# Editing an antibody against a phage-related protein from Bartonella bovis

The starting design is an antibody Fv, a pair of heavy and light variable domains, set against a phage-related protein from Bartonella bovis. The target sequence may represent just one domain of that protein.

Target: MSNVIPWIRFYLDDWASGTGGMTPEQRGIYIMLLICMYDKKSPVKEDFKTLARVCNCTEKKLATVVDYLIKNDKLVQTNEGLWNLRVEEELKEAAFIQEQEENYGN

Starting design: VH: EVQLQQSGAELVRPGASVKLSCTASGFNFLRVFMHWVKQRPEQGLEWIGRIVPKVGFIRYAPKFQDKATITADTSSNTAYLQLSSLTSEDTAVYYCTREDVFDDGILDYWGQGTTLTVSS VL: DIQMTQTTSSLSASLGDRVTISCRASQDIYNQLNWYQQKPDGTVKLLIYYTSNLQSGVPSRFSGSGSGTDYSLTISNLEQEDIATYFCQQYVDRPLTFGGGTKLEIK

Predicted starting complex, target first:
Amino acid sequence: MSNVIPWIRFYLDDWASGTGGMTPEQRGIYIMLLICMYDKKSPVKEDFKTLARVCNCTEKKLATVVDYLIKNDKLVQTNEGLWNLRVEEELKEAAFIQEQEENYGN
Amino acid sequence: EVQLQQSGAELVRPGASVKLSCTASGFNFLRVFMHWVKQRPEQGLEWIGRIVPKVGFIRYAPKFQDKATITADTSSNTAYLQLSSLTSEDTAVYYCTREDVFDDGILDYWGQGTTLTVSS
Amino acid sequence: DIQMTQTTSSLSASLGDRVTISCRASQDIYNQLNWYQQKPDGTVKLLIYYTSNLQSGVPSRFSGSGSGTDYSLTISNLEQEDIATYFCQQYVDRPLTFGGGTKLEIK
Repeated sequence: MSNVIPWIRFYLDDWASGTGGMTPEQRGIYIMLLICMYDKKSPVKEDFKTLARVCNCTEKKLATVVDYLIKNDKLVQTNEGLWNLRVEEELKEAAFIQEQEENYGN
Repeated sequence: EVQLQQSGAELVRPGASVKLSCTASGFNFLRVFMHWVKQRPEQGLEWIGRIVPKVGFIRYAPKFQDKATITADTSSNTAYLQLSSLTSEDTAVYYCTREDVFDDGILDYWGQGTTLTVSS
Repeated sequence: DIQMTQTTSSLSASLGDRVTISCRASQDIYNQLNWYQQKPDGTVKLLIYYTSNLQSGVPSRFSGSGSGTDYSLTISNLEQEDIATYFCQQYVDRPLTFGGGTKLEIK
């Protein structure tokens, strides 16, 4: 049975270097949006009313931070919503690892 | 190995347009951002913009917004830079370079450069 | 835009010397700075990313340091193959911007 993985790999140096110029609010919104993408396993629709509630901020603040994240290549826009190519690669690797464990037991 | 192979030198007249190419091999083209950089001796290196080949989203430096058009063809792993309304200011070497999804802001492999000469 | 300044445009040194190339940003860039080497034939390579991390395949005689607005690249035991122009580049904000370059020549 394939399951949602309740945790993900977190690369400490990559996070520090990639977010070093962000305010705490920008980092907090960024990580919450990434969590939404991991949970859904697909792009997150640009429904700022809902996302602002998830990120515990105003819609205006969310829109401003999302614009910053897109400008600085932390997020990409797609026809299905906001996405992150690193999230995509991590989800592929998590699915592969889970398949290997199910096929070989442990 | 990672390679970015750029098209050959161009000699063009003012007012024309030109389309430069950069063909990628040795890596997943859908897992990177492709960047273009202009180099003139007096002006150094200038970032033109980048494309996300997987989704086609493009960002330009403001200076190049009305000069450059960046595209990509994912079936041939090729990024393109089109320059319009050419002037002598466009005479430069143009590089393509990549940013892997795990190397935020880091341009780790560069093409060999394409020399563009705009001469009347 | 964030301006990157390399005040030394040309530098001459002897083989075996230790050379330091400086780069200054117009605002704090939080160590989000890379160094590139451009050989005379136009070939460009990444040397150092995030201020001090050595790219795979780059000789250990290259090192980087700095913080805030002030950064440097150091080359110890200078070799003939180090004849090149060296560029710093910030990536904290877009557009990405580069220093003007420091051309290193060997006497």

All structures and binding effects described here are computed, and none has been measured. Antibody residues carry H: for the heavy chain or L: for the light chain, while target residues have no prefix. Numbering runs sequentially along each chain rather than following an antibody scheme.

The heavy chain lies against a target helix, with H:V101 on L85 and R86, H:F102 on R86 and E89, and H:K54 forming a salt bridge with E88. In a nearby target loop, D73 pairs with H:R50 and L:R94, and K74 with H:D104. The light chain also reaches K71, N72 and a patch made of S17, G20 and G21. Each round edits the running best and is compared with it.

## Round 1: H:F33Y

Does H:F33Y weaken predicted binding? No, binding looks unaffected.

In CDR-H1, H:F33 rests against D73, V76 and L85. Tyrosine keeps the aromatic ring and the contacts with D73 and L85, but loses V76, and its hydroxyl gains no hydrogen bond to the target. Either ring seems acceptable here. The starting design remains the running best.

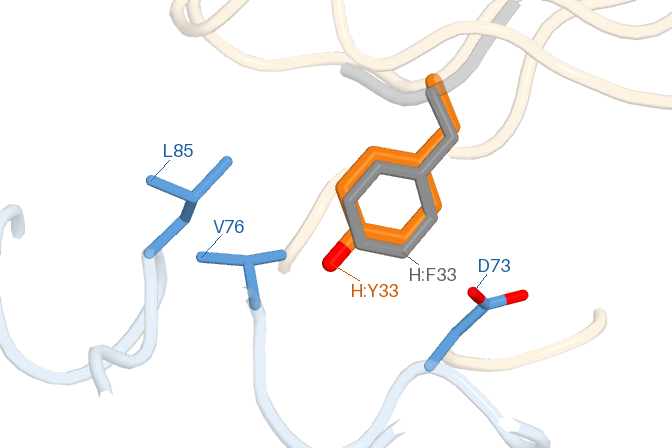
H:F33Y beside target D73, V76 and L85, with the old side chain in gray, the new one in orange and target residues in blue. Each close-up shows one of several predicted models, with close polar atoms joined by dashes; some don't hold up in repeat predictions, and the text doesn't count them.

## Round 2: H:F102Y/L:Y30W

Is binding predicted to be tighter or looser after H:F102Y/L:Y30W? Tighter.

In CDR-H3, H:F102 lies against R86 and E89. Tyrosine keeps both, extends to Y11 and E90, and hydrogen-bonds to E90, while its backbone bonds to R86. A ring with a polar tip suits a surface offering both long side chains to lean on and a carboxylate to bond with.

In CDR-L1, L:W30 covers G20 and G21 as the tyrosine did. Glycines leave backbone exposed for a flat ring to lie on. The new contacts suggest H:Y102 as the main contributor, but neither edit is tested alone. Both are carried forward.

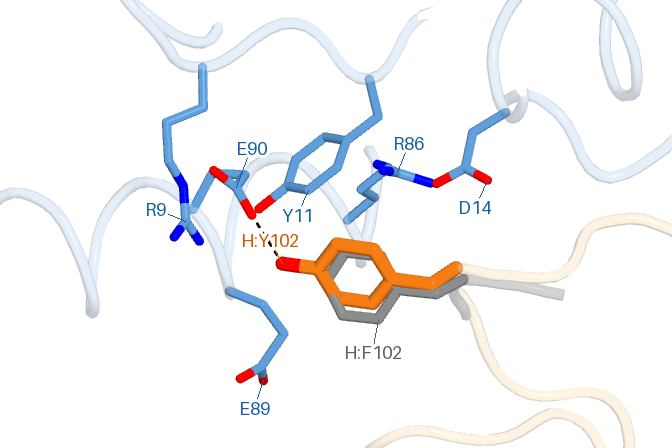
H:F102Y with target R9, Y11, D14, R86, E89 and E90.

## Round 3: H:N28P

Should I expect H:N28P to boost binding? No, expect no change.

This CDR-H1 position makes no lasting contact with the target as either asparagine or proline. Proline restricts the backbone and can stiffen a loop, but no benefit appears here. The edit is dropped.

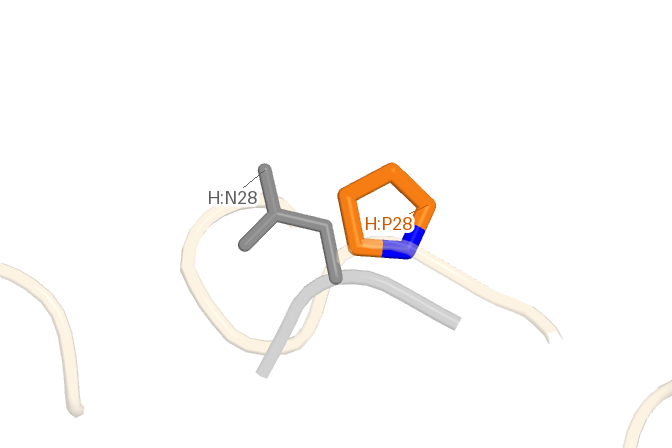
H:N28P, with no target residue near enough to be drawn.

## Round 4: L:Y91F/L:D93T

Does L:Y91F/L:D93T weaken binding? Yes, it is predicted to.

Both positions lie in CDR-L3. In the running best, L:Y91 hydrogen-bonds to S17, while L:D93 forms a salt bridge with K71 and a hydrogen bond with N72. Phenylalanine lacks the tyrosine's hydroxyl, and threonine lacks the aspartate's charge.

The variant cannot be placed reliably on the target, so its contacts are unknown. Losing these polar groups is a plausible cause, though their separate effects cannot be told apart. Neither edit is kept.

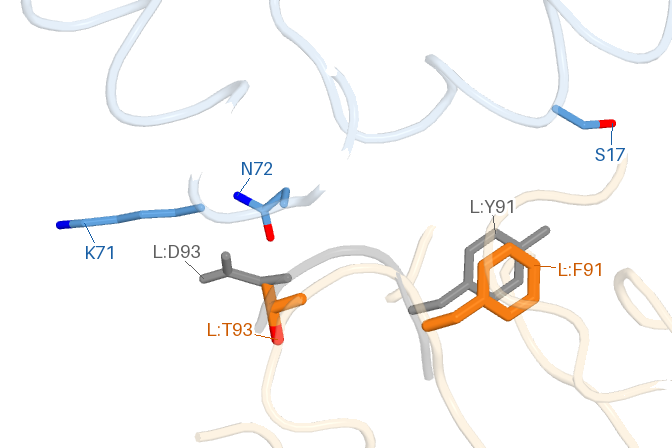
L:D93T and L:Y91F with target S17, K71 and N72.

## Round 5: L:Q32L/L:R94Y

Tighter or looser binding after L:Q32L/L:R94Y? Much looser, by prediction.

L:Q32, in CDR-L1, hydrogen-bonds to the backbone of S17 and G21, which a leucine side chain cannot do. L:R94, in CDR-L3, lies along K71 and N72, hydrogen-bonds with N72 and forms a salt bridge with D73. Tyrosine offers bulk but no positive charge for that aspartate.

Again the variant's position on the target is uncertain. The edits probably remove useful anchors, but either could account for most of the decline. The running best stands.

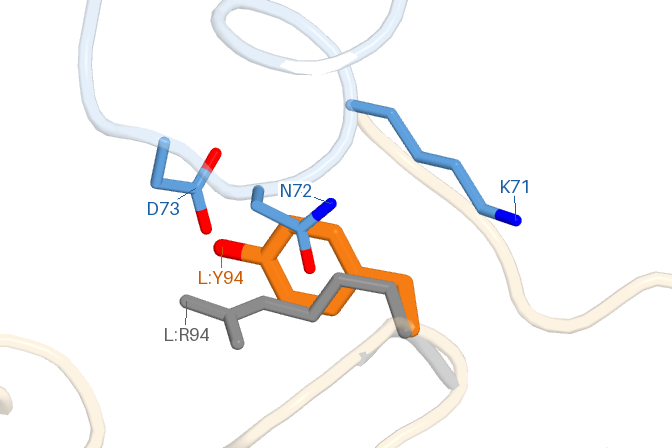
L:R94Y, with the variant laid onto the earlier design's pose, beside target K71, N72 and D73.

## Round 6: H:F33Y/H:D104E/L:V92I

Should I expect H:F33Y/H:D104E/L:V92I to boost binding? Yes, a boost is likely.

H:Y33 sits against D73, as the phenylalanine does in the running best. In CDR-H3, H:E104 preserves the packing and salt bridge with K74 on a longer side chain. In CDR-L3, L:V92 only grazes G21, Y68 and N72, and isoleucine grazes G21 and N72.

Elsewhere, H:D103 is no longer close to the similarly charged D14, while the hydrogen bonds from L:Q32 to G21 and from L:Y91 to S17 disappear. These contacts do not clearly explain the gain. H:F33Y made no difference alone, which hints at the other edits or the combination. All three are carried forward.

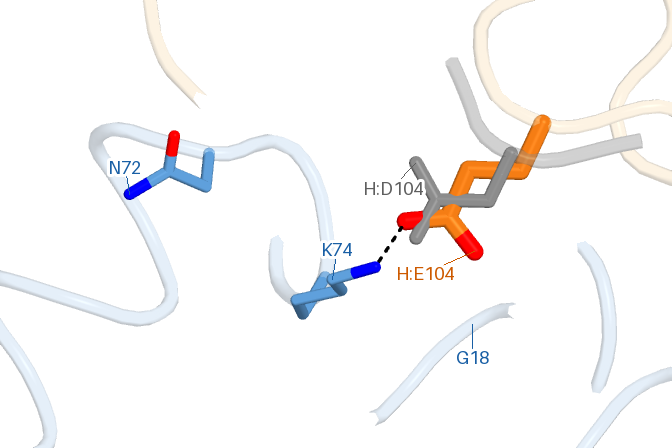
H:D104E with target G18, N72 and K74.

## Round 7: H:F57A

Does H:F57A weaken binding? No, it is predicted to strengthen it greatly.

In CDR-H2, H:F57 presses against Q77 and T78 on a target strand. Alanine only brushes V76 and Q77, and elsewhere H:V101 gains packing against R86.

This single edit improves the design while giving up contact. One reading is that the large ring fits poorly against these polar strand residues, and removing it lets the heavy chain settle better on the helix. A contact is not necessarily a favorable one. The alanine joins the running best.

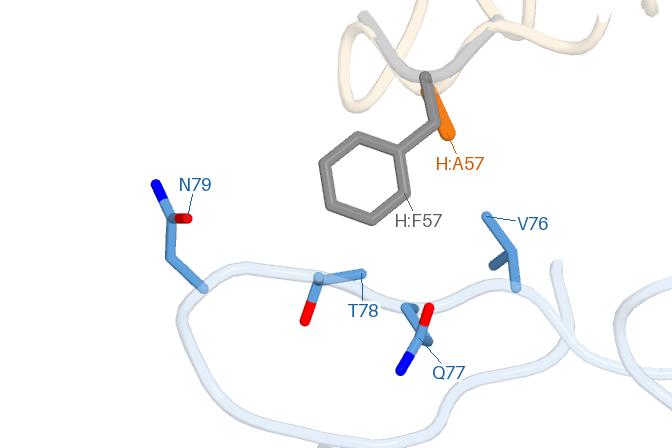
H:F57A with target V76, Q77, T78 and N79.

## Round 8: H:V101I/H:D103G

Tighter or looser predicted binding after H:V101I/H:D103G? Neither, really.

Both edits fall in CDR-H3. H:V101 packs against L85 and R86, whereas the larger isoleucine keeps L85 and trades R86 for E89. Both side chains are branched and hydrophobic, a reasonable match for leucine. Neither H:D103 nor its glycine replacement holds a steady target contact. H:Y102 loses its backbone hydrogen bond to R86, with no evident net cost. The edits are not kept.

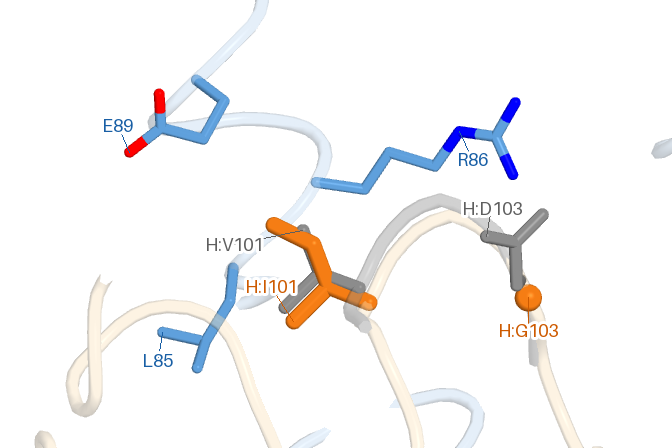
H:V101I and H:D103G with target L85, R86 and E89.

## Round 9: H:V55L/H:A57F

Should I expect H:V55L/H:A57F to boost binding? No, expect a steep decline.

In CDR-H2, H:V55 touches T78, and leucine reaches V76 as well. The restored H:F57 only skims Q77. Meanwhile H:V52 and H:K54 both lose their packing on L85, although H:K54 gains packing on E88.

Extra bulk facing the strand may lever this loop off L85. Round 7 makes the phenylalanine the likelier cause, leaving the leucine's own effect unknown. Both edits are discarded.

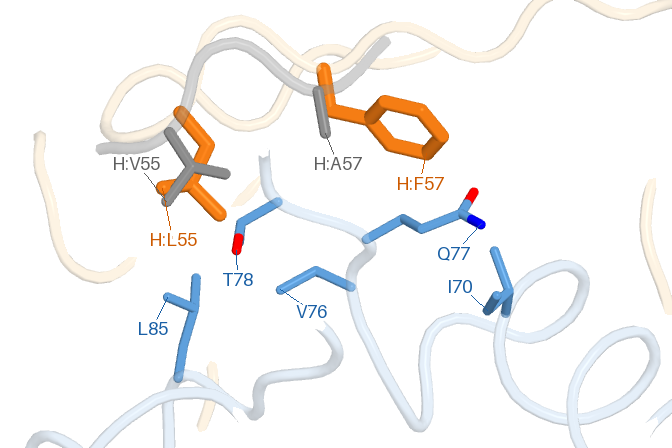
H:V55L and H:A57F with target I70, V76, Q77, T78 and L85.

## Round 10: H:N28P/H:A57F

Does H:N28P/H:A57F weaken binding? Yes, the predicted loss is large.

H:P28, like the asparagine, stays clear of the target. H:F57 returns to its place against Q77 and T78, where alanine made only glancing contact with the strand, and H:V52 gains contact with V76.

Since H:N28P was neutral in round 3, the ring is the probable cause. It accompanies weaker predicted binding whether it lies firmly on the strand or hardly reaches it. The running best keeps H:N28 and H:A57.

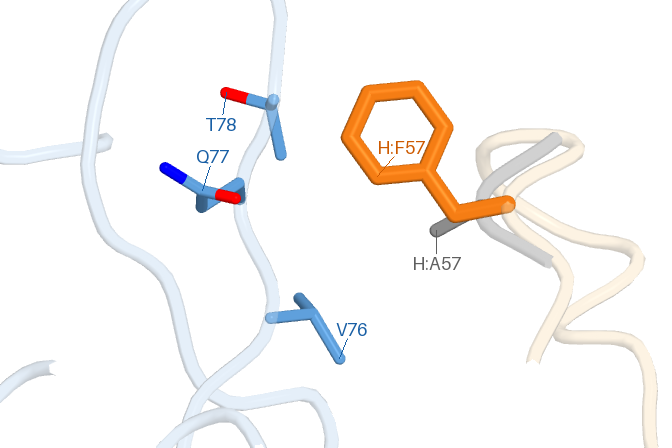
H:A57F with target V76, Q77 and T78.

## Round 11: H:Y33E/L:Q32N

Tighter or looser binding after H:Y33E/L:Q32N? It is modelled as far looser.

Glutamate replaces the H:Y33 ring resting on D73 with a negative charge close to that aspartate. L:N32, though shorter than glutamine, retains the hydrogen bond to the S17 backbone. Elsewhere, H:R59 gains a hydrogen bond to the I70 backbone, and H:E99 is no longer near D73.

Lost packing and charge repulsion at H:E33 offer the simplest explanation, consistent with both uncharged rings being tolerated there. A cost from L:Q32N cannot be excluded. Neither edit is kept.

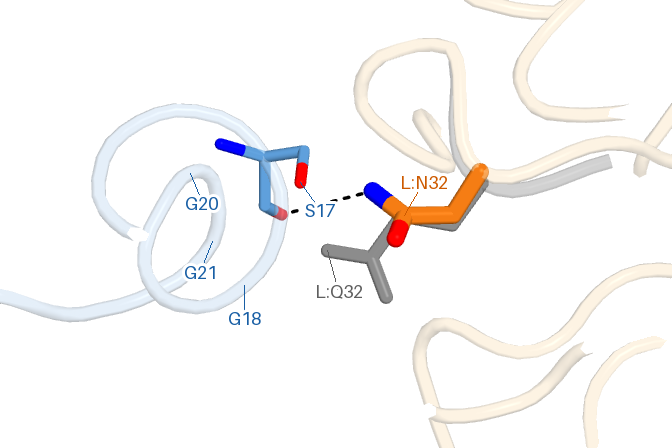
L:Q32N with target S17, G18, G20 and G21.

## Round 12: H:N28P

Should I expect H:N28P to boost binding in the present running best? No, expect it to stay about the same.

Neither residue engages the target, and the added contact between H:Y33 and L85 brings no clear benefit. The proline is left out. Its neutrality on this background strengthens the case that H:A57F caused the decline in round 10.

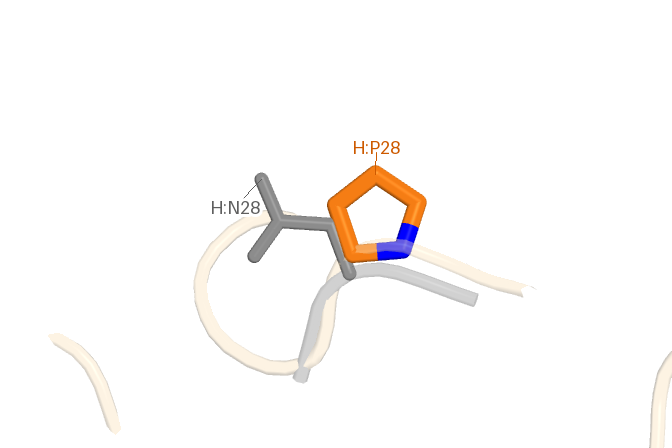
H:N28P, with no target residue close enough to show.

## Round 13: H:D103G

Does H:D103G weaken binding? No, the prediction is essentially unchanged.

Glycine removes a charge and frees the backbone at a position with no steady target contact before or after. Neighboring H:Y102 loses its backbone hydrogen bond to R86, as in round 8, so that bond seems dispensable. Comparing the two rounds also suggests that H:V101I has little effect. The aspartate stays.

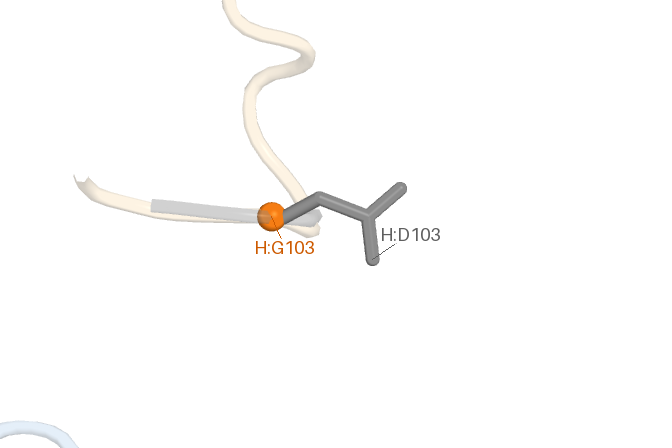
H:D103G, with no target residue within drawing range.

## Round 14: H:L30P/H:R59S

Tighter or looser binding after H:L30P/H:R59S? Looser, in the model.

In CDR-H1, H:L30 lightly touches L85, and proline loses that contact. In CDR-H2, the long H:R59 side chain lies against K71, which serine does not reach.

Other contacts shift too. H:R31 trades its packing on E89 for salt bridges with E88 and E89, but comes close to the positive K92. H:K54 leaves L85, and H:Y102 loses its backbone bond to R86. Lost packing may outweigh the new salt bridges, though neither edit can be singled out. Both are dropped.

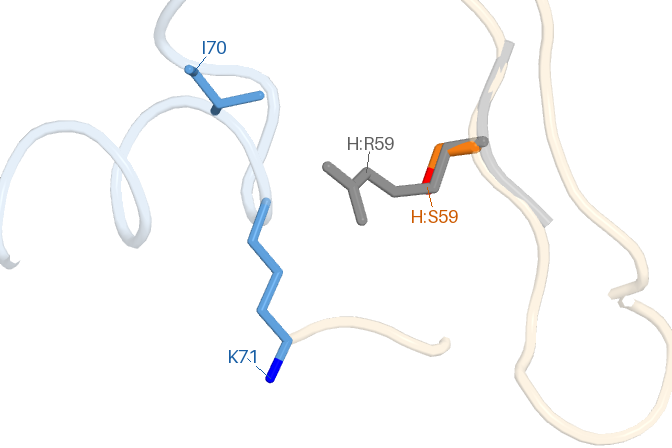
H:R59S with target I70 and K71.

## Round 15: H:E99L

Should I expect H:E99L to boost binding? No, expect no real change.

In CDR-H3, H:E99 sits near D73, so removing its negative charge might seem helpful. Leucine ends that pairing but makes no steady target contact, and H:V101 loses its packing on R86. The effects may cancel, or the repulsion may be mild because H:R50 and L:R94 already balance D73. The edit is not adopted.

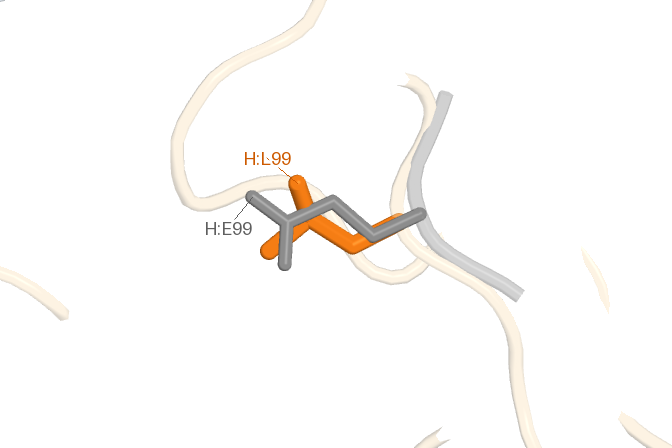
H:E99L, with no target residue near enough to appear.

## The overall best design

The best design is the one from round 7, carrying H:F33Y/H:F57A/H:F102Y/H:D104E/L:Y30W/L:V92I. It is predicted to bind far better than the starting design, and its interface is modelled with confidence.

Final design: VH: EVQLQQSGAELVRPGASVKLSCTASGFNFLRVYMHWVKQRPEQGLEWIGRIVPKVGAIRYAPKFQDKATITADTSSNTAYLQLSSLTSEDTAVYYCTREDVYDEGILDYWGQGTTLTVSS VL: DIQMTQTTSSLSASLGDRVTISCRASQDIWNQLNWYQQKPDGTVKLLIYYTSNLQSGVPSRFSGSGSGTDYSLTISNLEQEDIATYFCQQYIDRPLTFGGGTKLEIK

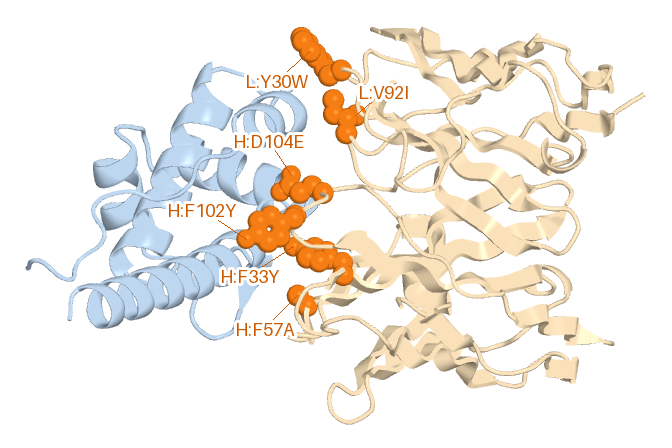
The whole final complex, with the target in pale blue, the binder in pale orange and side chains that differ from the start as orange spheres.

## What this target wants from a binder

The clearest preference in the predictions is for a small side chain facing the V76–T78 strand, where H:A57 does far better than phenylalanine. On the neighboring helix, they favor hydrophobic packing against L85, supplied by H:V52, H:V101 and the stem of H:K54, whose charge pairs with E88. The favored design also has an aromatic with a polar tip, H:Y102, among Y11, R86, E89 and E90.

Around K71 to K74, the predictions favor complementary charges: H:R50 and L:R94 for D73, L:D93 for K71, and an acid at H:104 for K74. An uncharged ring at H:33 and the long H:R59 add packing. At the light chain's patch, the best design lays L:W30 over G20 and G21 and L:Y50 against S17, with L:Q32 bonding to the S17 backbone. These assignments rest on modelled contacts and combined edits, so they are less certain than the preference at H:57.

The predictions argue against a bulky ring at H:57 and, more tentatively, against an acid at H:33 or stripping polar groups from the light chain's contacts. The edits tried at H:28, H:99, H:101 and H:103 offer no predicted gain.